# Reading side-chain replacements in a nanobody against a bacterial CARD protein

The target was a bacterial CARD domain-containing protein.

Target sequence: MASIRRLKKDINYLTDEIVQHGLLINLLYQDVEDKVKDILETALEDRKELMQRVCAKKQTKGVYKQIRKDLIEKVDSSFEKLAELTK

Starting nanobody, numbered sequentially along the chain: QVQLQESGGGLVQAGGSLRLSCTVSGRTFSNSAMGWFRQAAGKGREFVAAMLVSRGSTYHTDSVKGRFTISKDSAKNTMYLQMNSLKPEDTAVYYCAHPDLDIDGTKVSFSLNWGQGTQVTVSS

Computed backbone of the complex, before any changes:
Amino acid sequence: MASIRRLKKDINYLTDEIVQHGLLINLLYQDVEDKVKDILETALEDRKELMQRVCAKKQTKGVYKQIRKDLIEKVDSSFEKLAELTK
Amino acid sequence: QVQLQESGGGLVQAGGSLRLSCTVSGRTFSNSAMGWFRQAAGKGREFVAAMLVSRGSTYHTDSVKGRFTISKDSAKNTMYLQMNSLKPEDTAVYYCAHPDLDIDGTKVSFSLNWGQGTQVTVSS
Repeated sequence: MASIRRLKKDINYLTDEIVQHGLLINLLYQDVEDKVKDILETALEDRKELMQRVCAKKQTKGVYKQIRKDLIEKVDSSFEKLAELTK
Repeated sequence: QVQLQESGGGLVQAGGSLRLSCTVSGRTFSNSAMGWFRQAAGKGREFVAAMLVSRGSTYHTDSVKGRFTISKDSAKNTMYLQMNSLKPEDTAVYYCAHPDLDIDGTKVSFSLNWGQGTQVTVSS
């Protein structure tokens, strides 16, 4: 219960960090809006998928560990893509 | 439907101070970034300072760091730029900018709104 609640909190927190960073990049750099949009939409779809897996009725052993691993990988990818836009 | 209104510009001697204001109407102030840009005569528009409104994180270009401070008053939907130790090279039209983000499910749309600008002139 505590680890599930913490995992949901981390998914939302890290996704919000990606969104806020994308807003800043779109303000500071010209001609990146479409690329920022694509990155943020991917992050929002990733959040949706991860939350569906966290909230699934039947859970297998180790599923929350795998969800956390996938969260970190997806978040790292999103931040790398955002960083590429800053040159 | 977002509208921005800058005020507080004017003529000031070098070393002086001004405070610019940018009031946002039409949308809530929360969960957005806001920034100040400036354009000197015959030059392109350049970044001055920005903040993430909800988090209070701020960024300043190197030439104004330590002299300019960006801040907010969320109750008034207003962003401020406090400009101290002004130099003649700070002379420009100052614009506020509001990138707005609309999230619908997993879809994102941006809008970028600019104010009309306020002239800052720093005499030597």

All structures and binding outcomes here were computed, and none was measured.

## 1. Mutant I103R

In silico, I103R left affinity for the target about the same. In the nanobody's third binding loop, CDR3, Ile103 lay against target Leu44. Arginine kept that contact but brought its positive charge close to target Arg47. Elsewhere, binder Leu52 met target His21 and binder Ser54 hydrogen-bonded to target Gln20, perhaps offsetting the repulsion. The starting design remained the baseline.

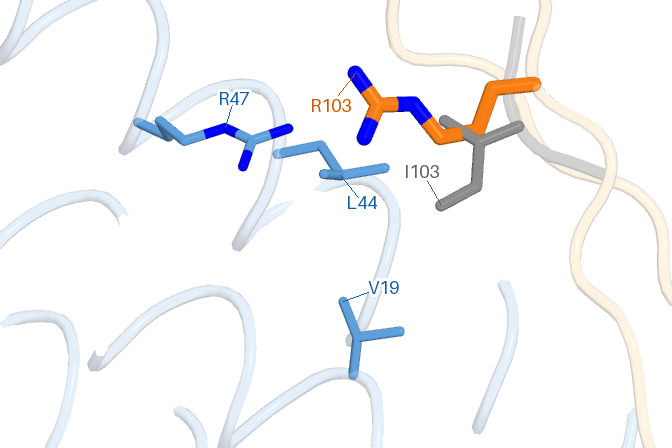
I103R near target Val19, Leu44 and Arg47, with the old side chain gray, the new one orange and target residues blue. In every panel, a dashed line is a polar contact in that particular model; only those that persist from model to model count as bonds in the text.

## 2. Mutant K107W

With K107W, predicted binding weakened. Lys107 in CDR3 only grazed target Glu41, and tryptophan did no more, so direct contacts did not explain the loss. Removing a positive charge near an acidic stretch of the target may have cost some longer-range attraction. Lysine was retained.

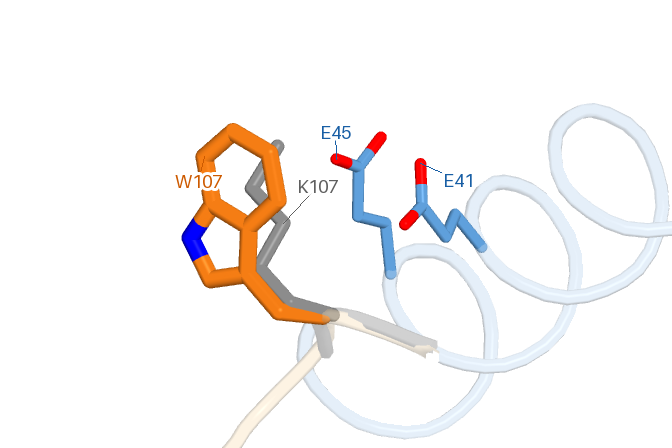
K107W beside target Glu41 and Glu45.

## 3. Mutant L52H

For L52H, the predicted trend in binding was flat. Leu52 in CDR2 touched target Gln20 and Leu24, whereas histidine kept only Leu24. New contacts from binder Tyr59 to target Leu28 and from binder Leu101 to target Val19 may have made up the difference. The baseline was unchanged.

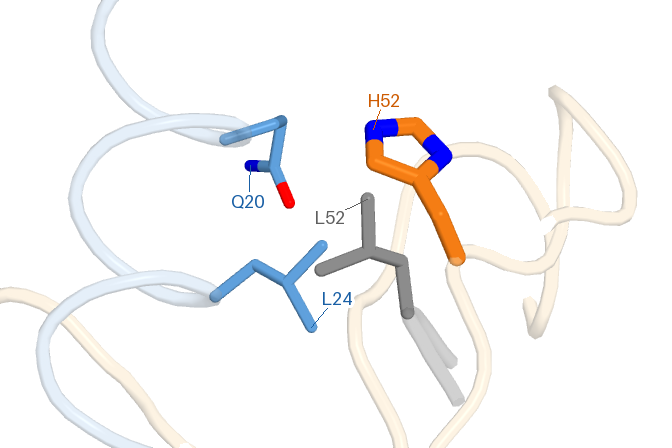
L52H with target Gln20 and Leu24.

## 4. Mutant S32G/A97G

The S32G/A97G mutant was predicted to bind about as strongly as the baseline. In CDR1, Ser32 skimmed target Leu23, and glycine skimmed both Leu23 and Gln20. In CDR3, Ala97 lost its faint contact with target Leu27 on becoming glycine. Neither original side chain was much engaged, which probably explains why trimming them mattered little. Neither replacement was kept.

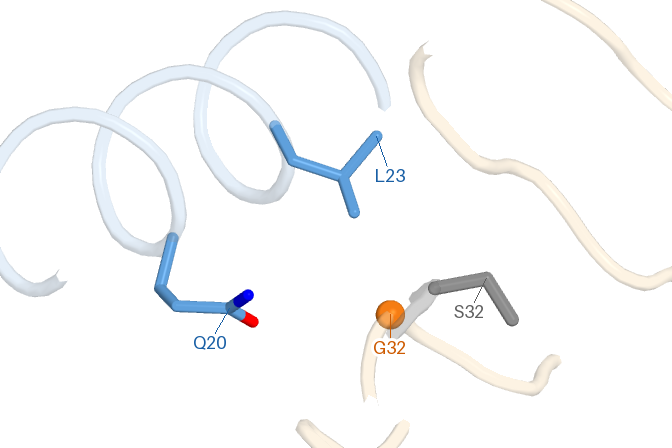
S32G near target Gln20 and Leu23.

## 5. Mutant S30D/F110L

The S30D/F110L mutant was expected to gain affinity. Position 30 in CDR1 had no lasting target contact as serine or aspartate. In CDR3, Phe110 spread across target Leu23, Asn26, Glu33, Val36 and Lys37, while leucine kept Asn26, Glu33 and Val36. Binder Leu101 also parted from target Leu40.

A smaller footprint did not itself explain the gain. Leucine may have fitted more comfortably than a rigid aromatic ring, or aspartate may have acted indirectly, but neither was tested alone. Both entered the new baseline.

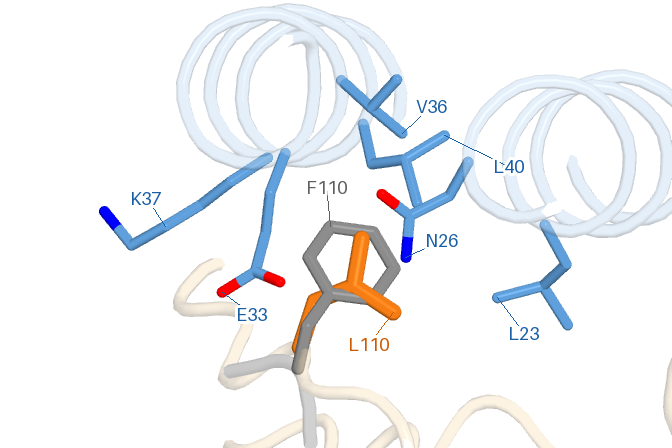
F110L among target Leu23, Asn26, Glu33, Val36, Lys37 and Leu40.

## 6. Mutant V108N

With V108N, the modelled association deteriorated sharply. Val108 in CDR3 nestled against target Lys37, Leu40 and Glu41, and made a backbone hydrogen bond to Glu41. Asparagine lost the bond and merely brushed Lys37 and Glu41. Binder Thr106 also came away from target Leu44 and Glu45, although binder Ser111 gained a backbone hydrogen bond to target Glu33.

A polar amide probably suited this nonpolar seat poorly and unsettled the surrounding loop. Even a backbone bond can depend on the side chain that positions it. Valine stayed.

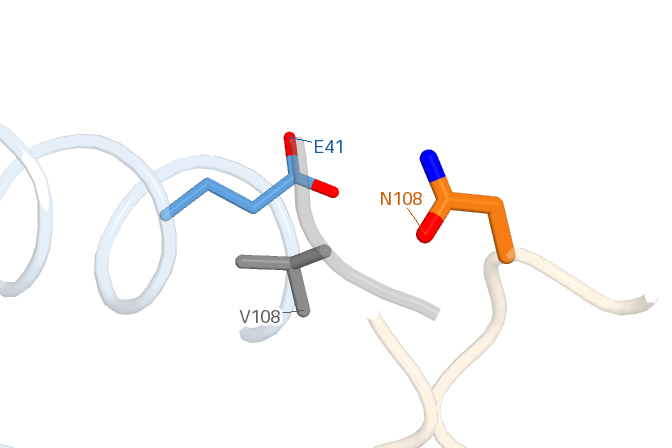
V108N near target Glu41, with the old binder laid onto the new pose.

## 7. Mutant G35K/L52F

In silico, G35K/L52F lowered affinity. Gly35 in CDR1 had scarcely reached target Leu27, but lysine lay against it and hydrogen-bonded to the backbone of target Asn26, Leu27 and Tyr29. In CDR2, Phe52 exchanged leucine's contact with target Gln20 for Leu24 and Leu27.

Amid wider rearrangements, binder Phe37 lost target Leu27, binder Ala33 lost target Leu23, and binder Arg55 lost its salt bridge to target Glu17. The added bulk may have displaced interactions worth more than those it created. The pair was dropped.

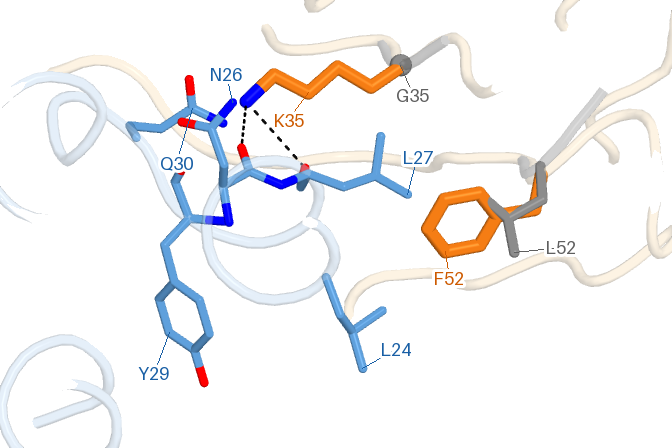
G35K/L52F with target Leu24, Asn26, Leu27, Tyr29 and Gln30, the old binder laid onto the new pose.

## 8. Mutant T106M/S111G

With T106M/S111G, computed binding weakened. Thr106 in CDR3 rested on target Leu44, Glu45 and Lys48, and methionine lost Lys48. Further along the loop, Ser111 lightly touched target Glu33, while glycine grazed both Glu33 and Asn26.

A flexible methionine and a freer glycine backbone might have made the loop harder to hold in place, though their effects could not be separated. Gains elsewhere, including a hydrogen bond from binder Arg55 to target Tyr13, did not compensate, and the baseline stood.

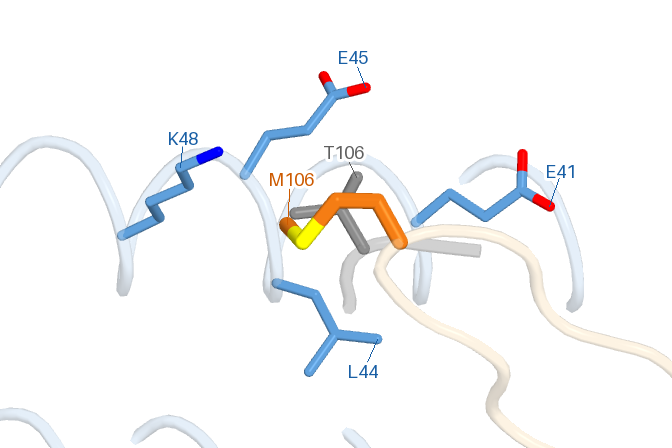
T106M beside target Glu41, Leu44, Glu45 and Lys48.

## 9. Mutant A33G/G35D

For A33G/G35D, predicted binding turned steeply downward. Both replacements lay in CDR1. Ala33 had set its methyl group against target Leu23, whereas glycine only skirted Leu23 and Leu27. Asp35 pressed on target Leu27, which Gly35 had hardly met, and binder Ile103 lost target Leu44.

Burying a carboxylate against leucine costs it favorable interactions with water. That penalty, the missing methyl group or both could account for the result. Neither replacement was carried forward.

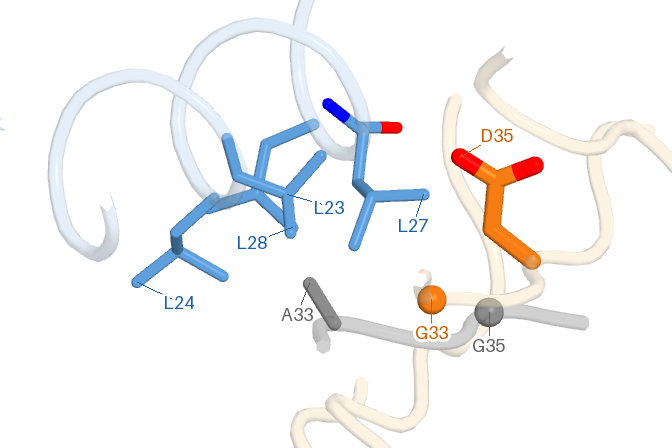
A33G/G35D facing target Leu23, Leu24, Leu27 and Leu28.

## 10. Mutant A50N

The A50N mutant was predicted to bind far less strongly than the baseline. Ala50 in CDR2 sat just within reach of target Leu24, Leu27 and Leu28. The mutant could not be placed reliably on the target, so its contacts were unknown. Plausibly, a larger, polar side chain was a poor match for this cluster of leucines. Alanine was retained.

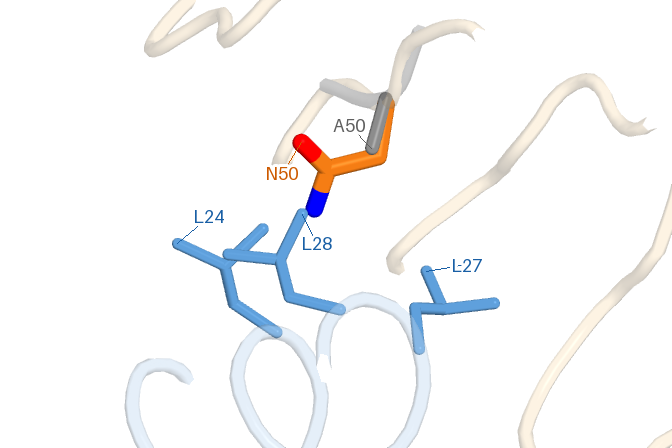
A50N laid onto the earlier design's pose, near target Leu24, Leu27 and Leu28.

## 11. Mutant A33V

The A33V mutant was expected to lose affinity. Valine preserved the contact of CDR1 Ala33 with target Leu23 and added Leu24, so no missing interaction explained the loss. Its branched side chain may have been too bulky for a place where the two proteins approached closely. The baseline kept alanine.

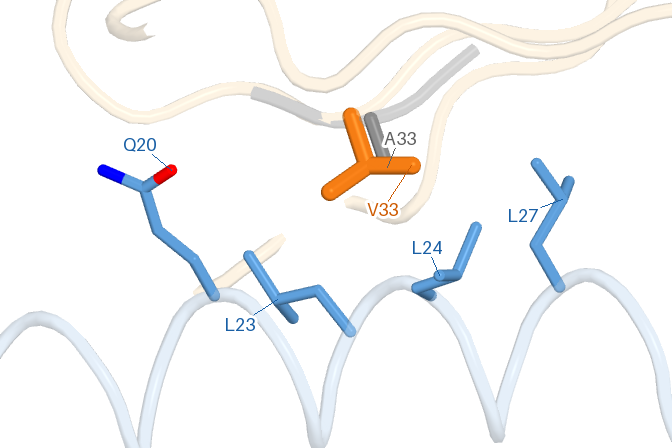
A33V with target Gln20, Leu23, Leu24 and Leu27.

## 12. Mutant L101A

With L101A, the modelled association improved. Leu101 in CDR3 had leaned on target Leu23, which alanine hardly reached. Around it, binder Ala33 shifted from target Leu23 to Leu24, and binder Leu52 gained target His21. Target Lys37 passed from binder Val108 to Leu110, which let go of target Asn26.

These exchanges offered no clear cause, but removing bulk may have let the loops settle more comfortably. L101A joined the baseline.

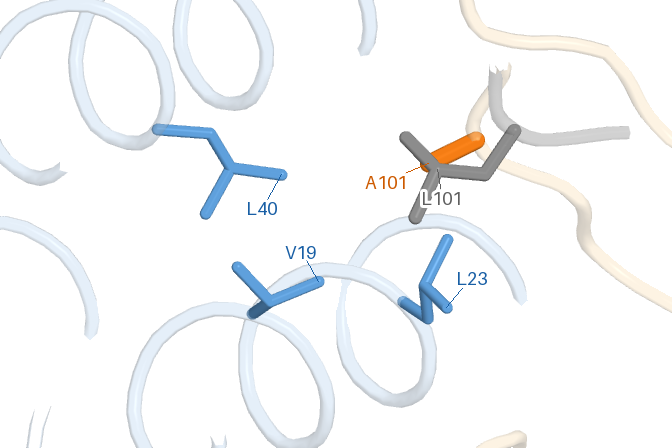
L101A near target Val19, Leu23 and Leu40.

## 13. Mutant P99S

In silico, P99S raised affinity. Pro99 in CDR3 lay against target Leu23 and Leu27. Serine kept the Leu27 contact and hydrogen-bonded to the backbone of Leu23. Binder Ala33 gained target Leu23 and Leu27, and binder Ile103 reached target Val19, while CDR2 lost a contact with target His21 and a hydrogen bond to Gln20.

The benefit could have come from the new bond or from releasing the constraint that proline's ring puts on a backbone. P99S was carried forward.

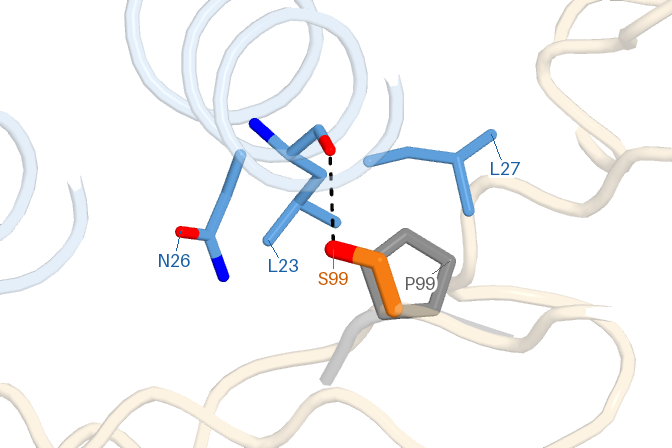
P99S beside target Leu23, Asn26 and Leu27.

## 14. Mutant L52R/S99D

With L52R/S99D, predicted binding held steady. In CDR2, Arg52 kept leucine's contact with target Gln20, added Leu24 and formed a salt bridge with Glu17. In CDR3, Asp99 sat against target Leu23, Asn26 and Leu27, trading serine's hydrogen bond for one to Asn26. Binder Arg55 also gained a salt bridge to target Asp16.

Surface charge pairs compete with water, which may explain why the extra bridges brought no net benefit. The baseline was unchanged.

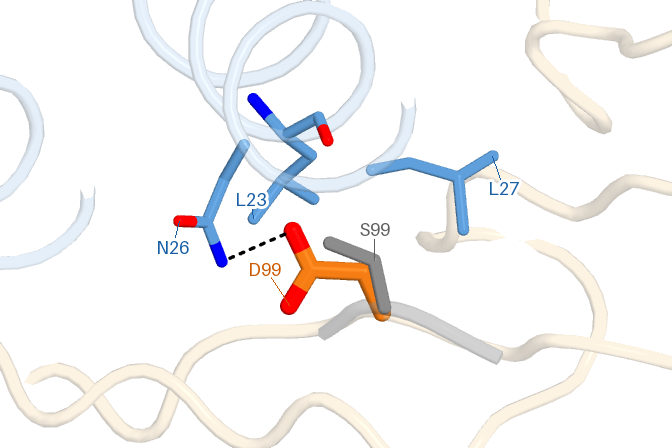
S99D with target Leu23, Asn26 and Leu27.

## 15. Mutant S99L/T106V

For S99L/T106V, computed binding moved in no clear direction. Within CDR3, Leu99 touched target Leu23, Asn26 and Leu27 without serine's hydrogen bond. Val106 kept target Leu44 and Glu45 but lost threonine's contact with Lys48 and its hydrogen bond to Glu45.

Neither hydroxyl therefore seemed essential, although new contacts from binder Leu112 and Trp114 to target Gln30 may have compensated. Valine's resemblance to threonine in shape may also have helped. The pair was not adopted.

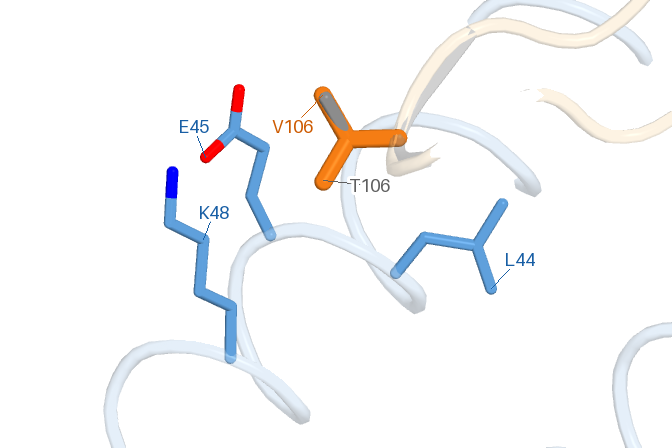
T106V near target Leu44, Glu45 and Lys48.

## 16. Mutant L52T

The L52T mutant was predicted to bind about as strongly as the baseline. The smaller, polar threonine touched target Leu24 where leucine had touched Gln20, and nearby binder Arg55 reached target Tyr13. This CDR2 position appeared able to swap partners at little cost. Leucine stayed.

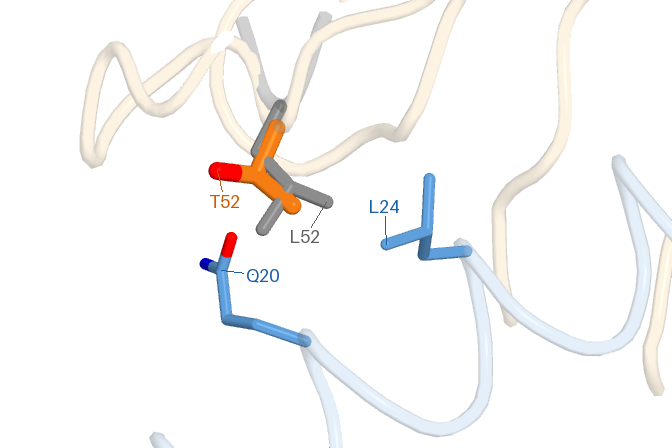
L52T beside target Gln20 and Leu24.

## 17. Mutant L52I

The L52I mutant was expected to keep the baseline's affinity. Isoleucine retained leucine's contact with target Gln20 and added Leu24. Binder Ser54 gained a hydrogen bond to target Gln20 and binder Arg55 a salt bridge to target Asp16, while binder Ala33 lost target Leu27. Extra interactions along this part of CDR2 again seemed to add little, and the replacement was set aside.

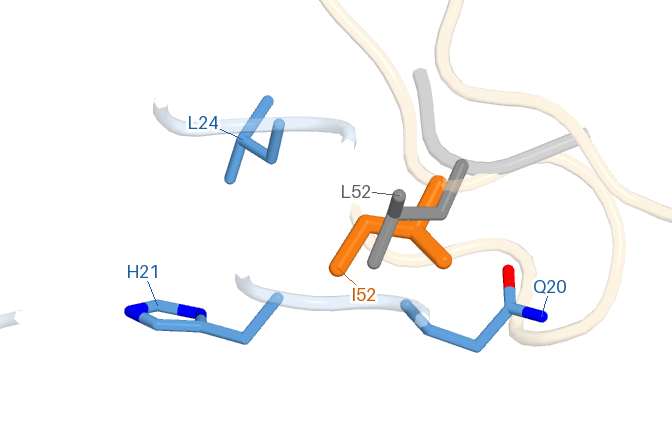
L52I with target Gln20, His21 and Leu24.

## 18. Mutant S99N

With S99N, the modelled association seemed to hold. Asparagine lay against target Leu23, Asn26 and Leu27, hydrogen-bonding to Asn26 where serine had bonded to the Leu23 backbone. Aspartate and leucine had also been tolerated here in double mutants, so the earlier gain probably owed more to removing proline than to one particular bond. Serine remained.

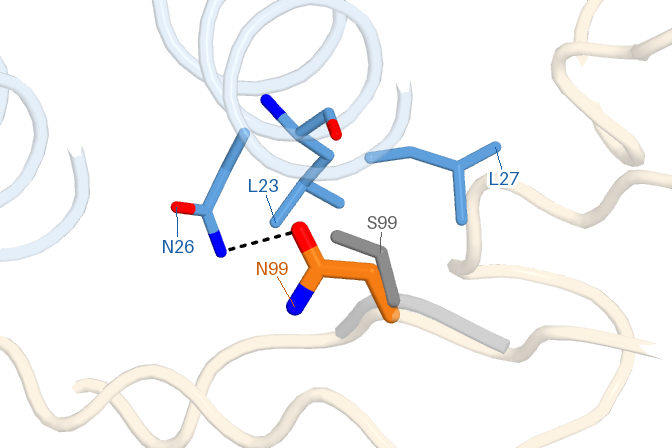
S99N near target Leu23, Asn26 and Leu27.

## 19. Mutant A33L

In silico, A33L lowered affinity. Leucine kept the contacts of CDR1 Ala33 with target Leu23 and Leu27 and added Leu24. However, binder Ser99 lost its hydrogen bond to the target backbone, and both it and binder Leu112 lost target Leu27. As with valine, a larger side chain probably crowded a snug site. The replacement was discarded.

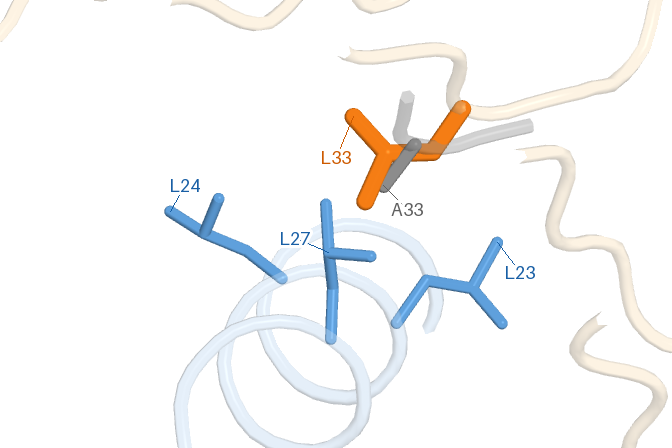
A33L facing target Leu23, Leu24 and Leu27.

## The resulting design

The best design carried S30D/P99S/L101A/F110L. It was predicted to bind far better than the starting nanobody, and its interface was modelled with confidence.

Final sequence: QVQLQESGGGLVQAGGSLRLSCTVSGRTFDNSAMGWFRQAAGKGREFVAAMLVSRGSTYHTDSVKGRFTISKDSAKNTMYLQMNSLKPEDTAVYYCAHSDADIDGTKVSLSLNWGQGTQVTVSS

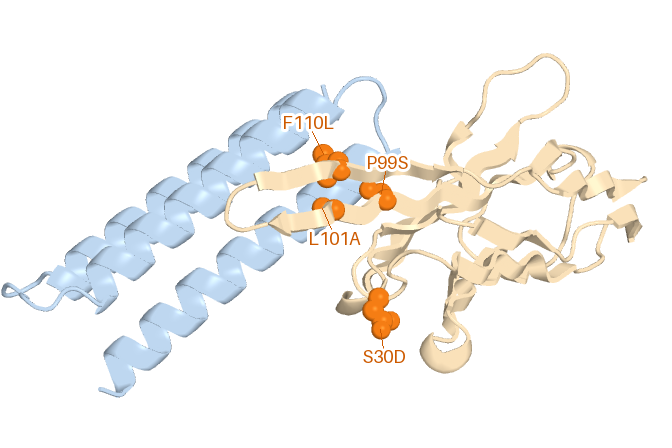
The final complex, with the target pale blue, the binder pale orange and side chains that differ from the start as orange spheres.

## What this target wants from a binder

The predictions favored close, uncrowded coverage of the target's helical patch of Leu23, Leu24, Leu27 and Leu28. Binder Phe37, Phe47, Tyr59 and Leu112 supplied nonpolar surface there, alongside small residues at Ala33, Gly35 and Ala50. In CDR3, alanine was favored over leucine at 101 and serine over proline at 99, where other side chains also served.

Further along CDR3, the models favored nonpolar Val108 against target Leu40 and Glu41, with its backbone hydrogen bond intact, and a compact, branched residue at 106 against target Leu44 and Glu45. Binder Ile103 spanned target Val19 and Leu44. Binder Leu110, introduced only together with Asp30, covered target Glu33, Val36 and Lys37. In CDR2, the positive Arg55 paired with target Glu17, while binder position 52 accepted varied side chains without benefit.

The predictions argued against enlarging binder Ala33, placing asparagine at 50 or 108, and exchanging Lys107 for tryptophan. Charged residues at 35 and the T106M/S111G combination were also disfavored, though only double mutants tested those positions. Overall, they favored side chains that fitted the available space over those that simply touched more of the target.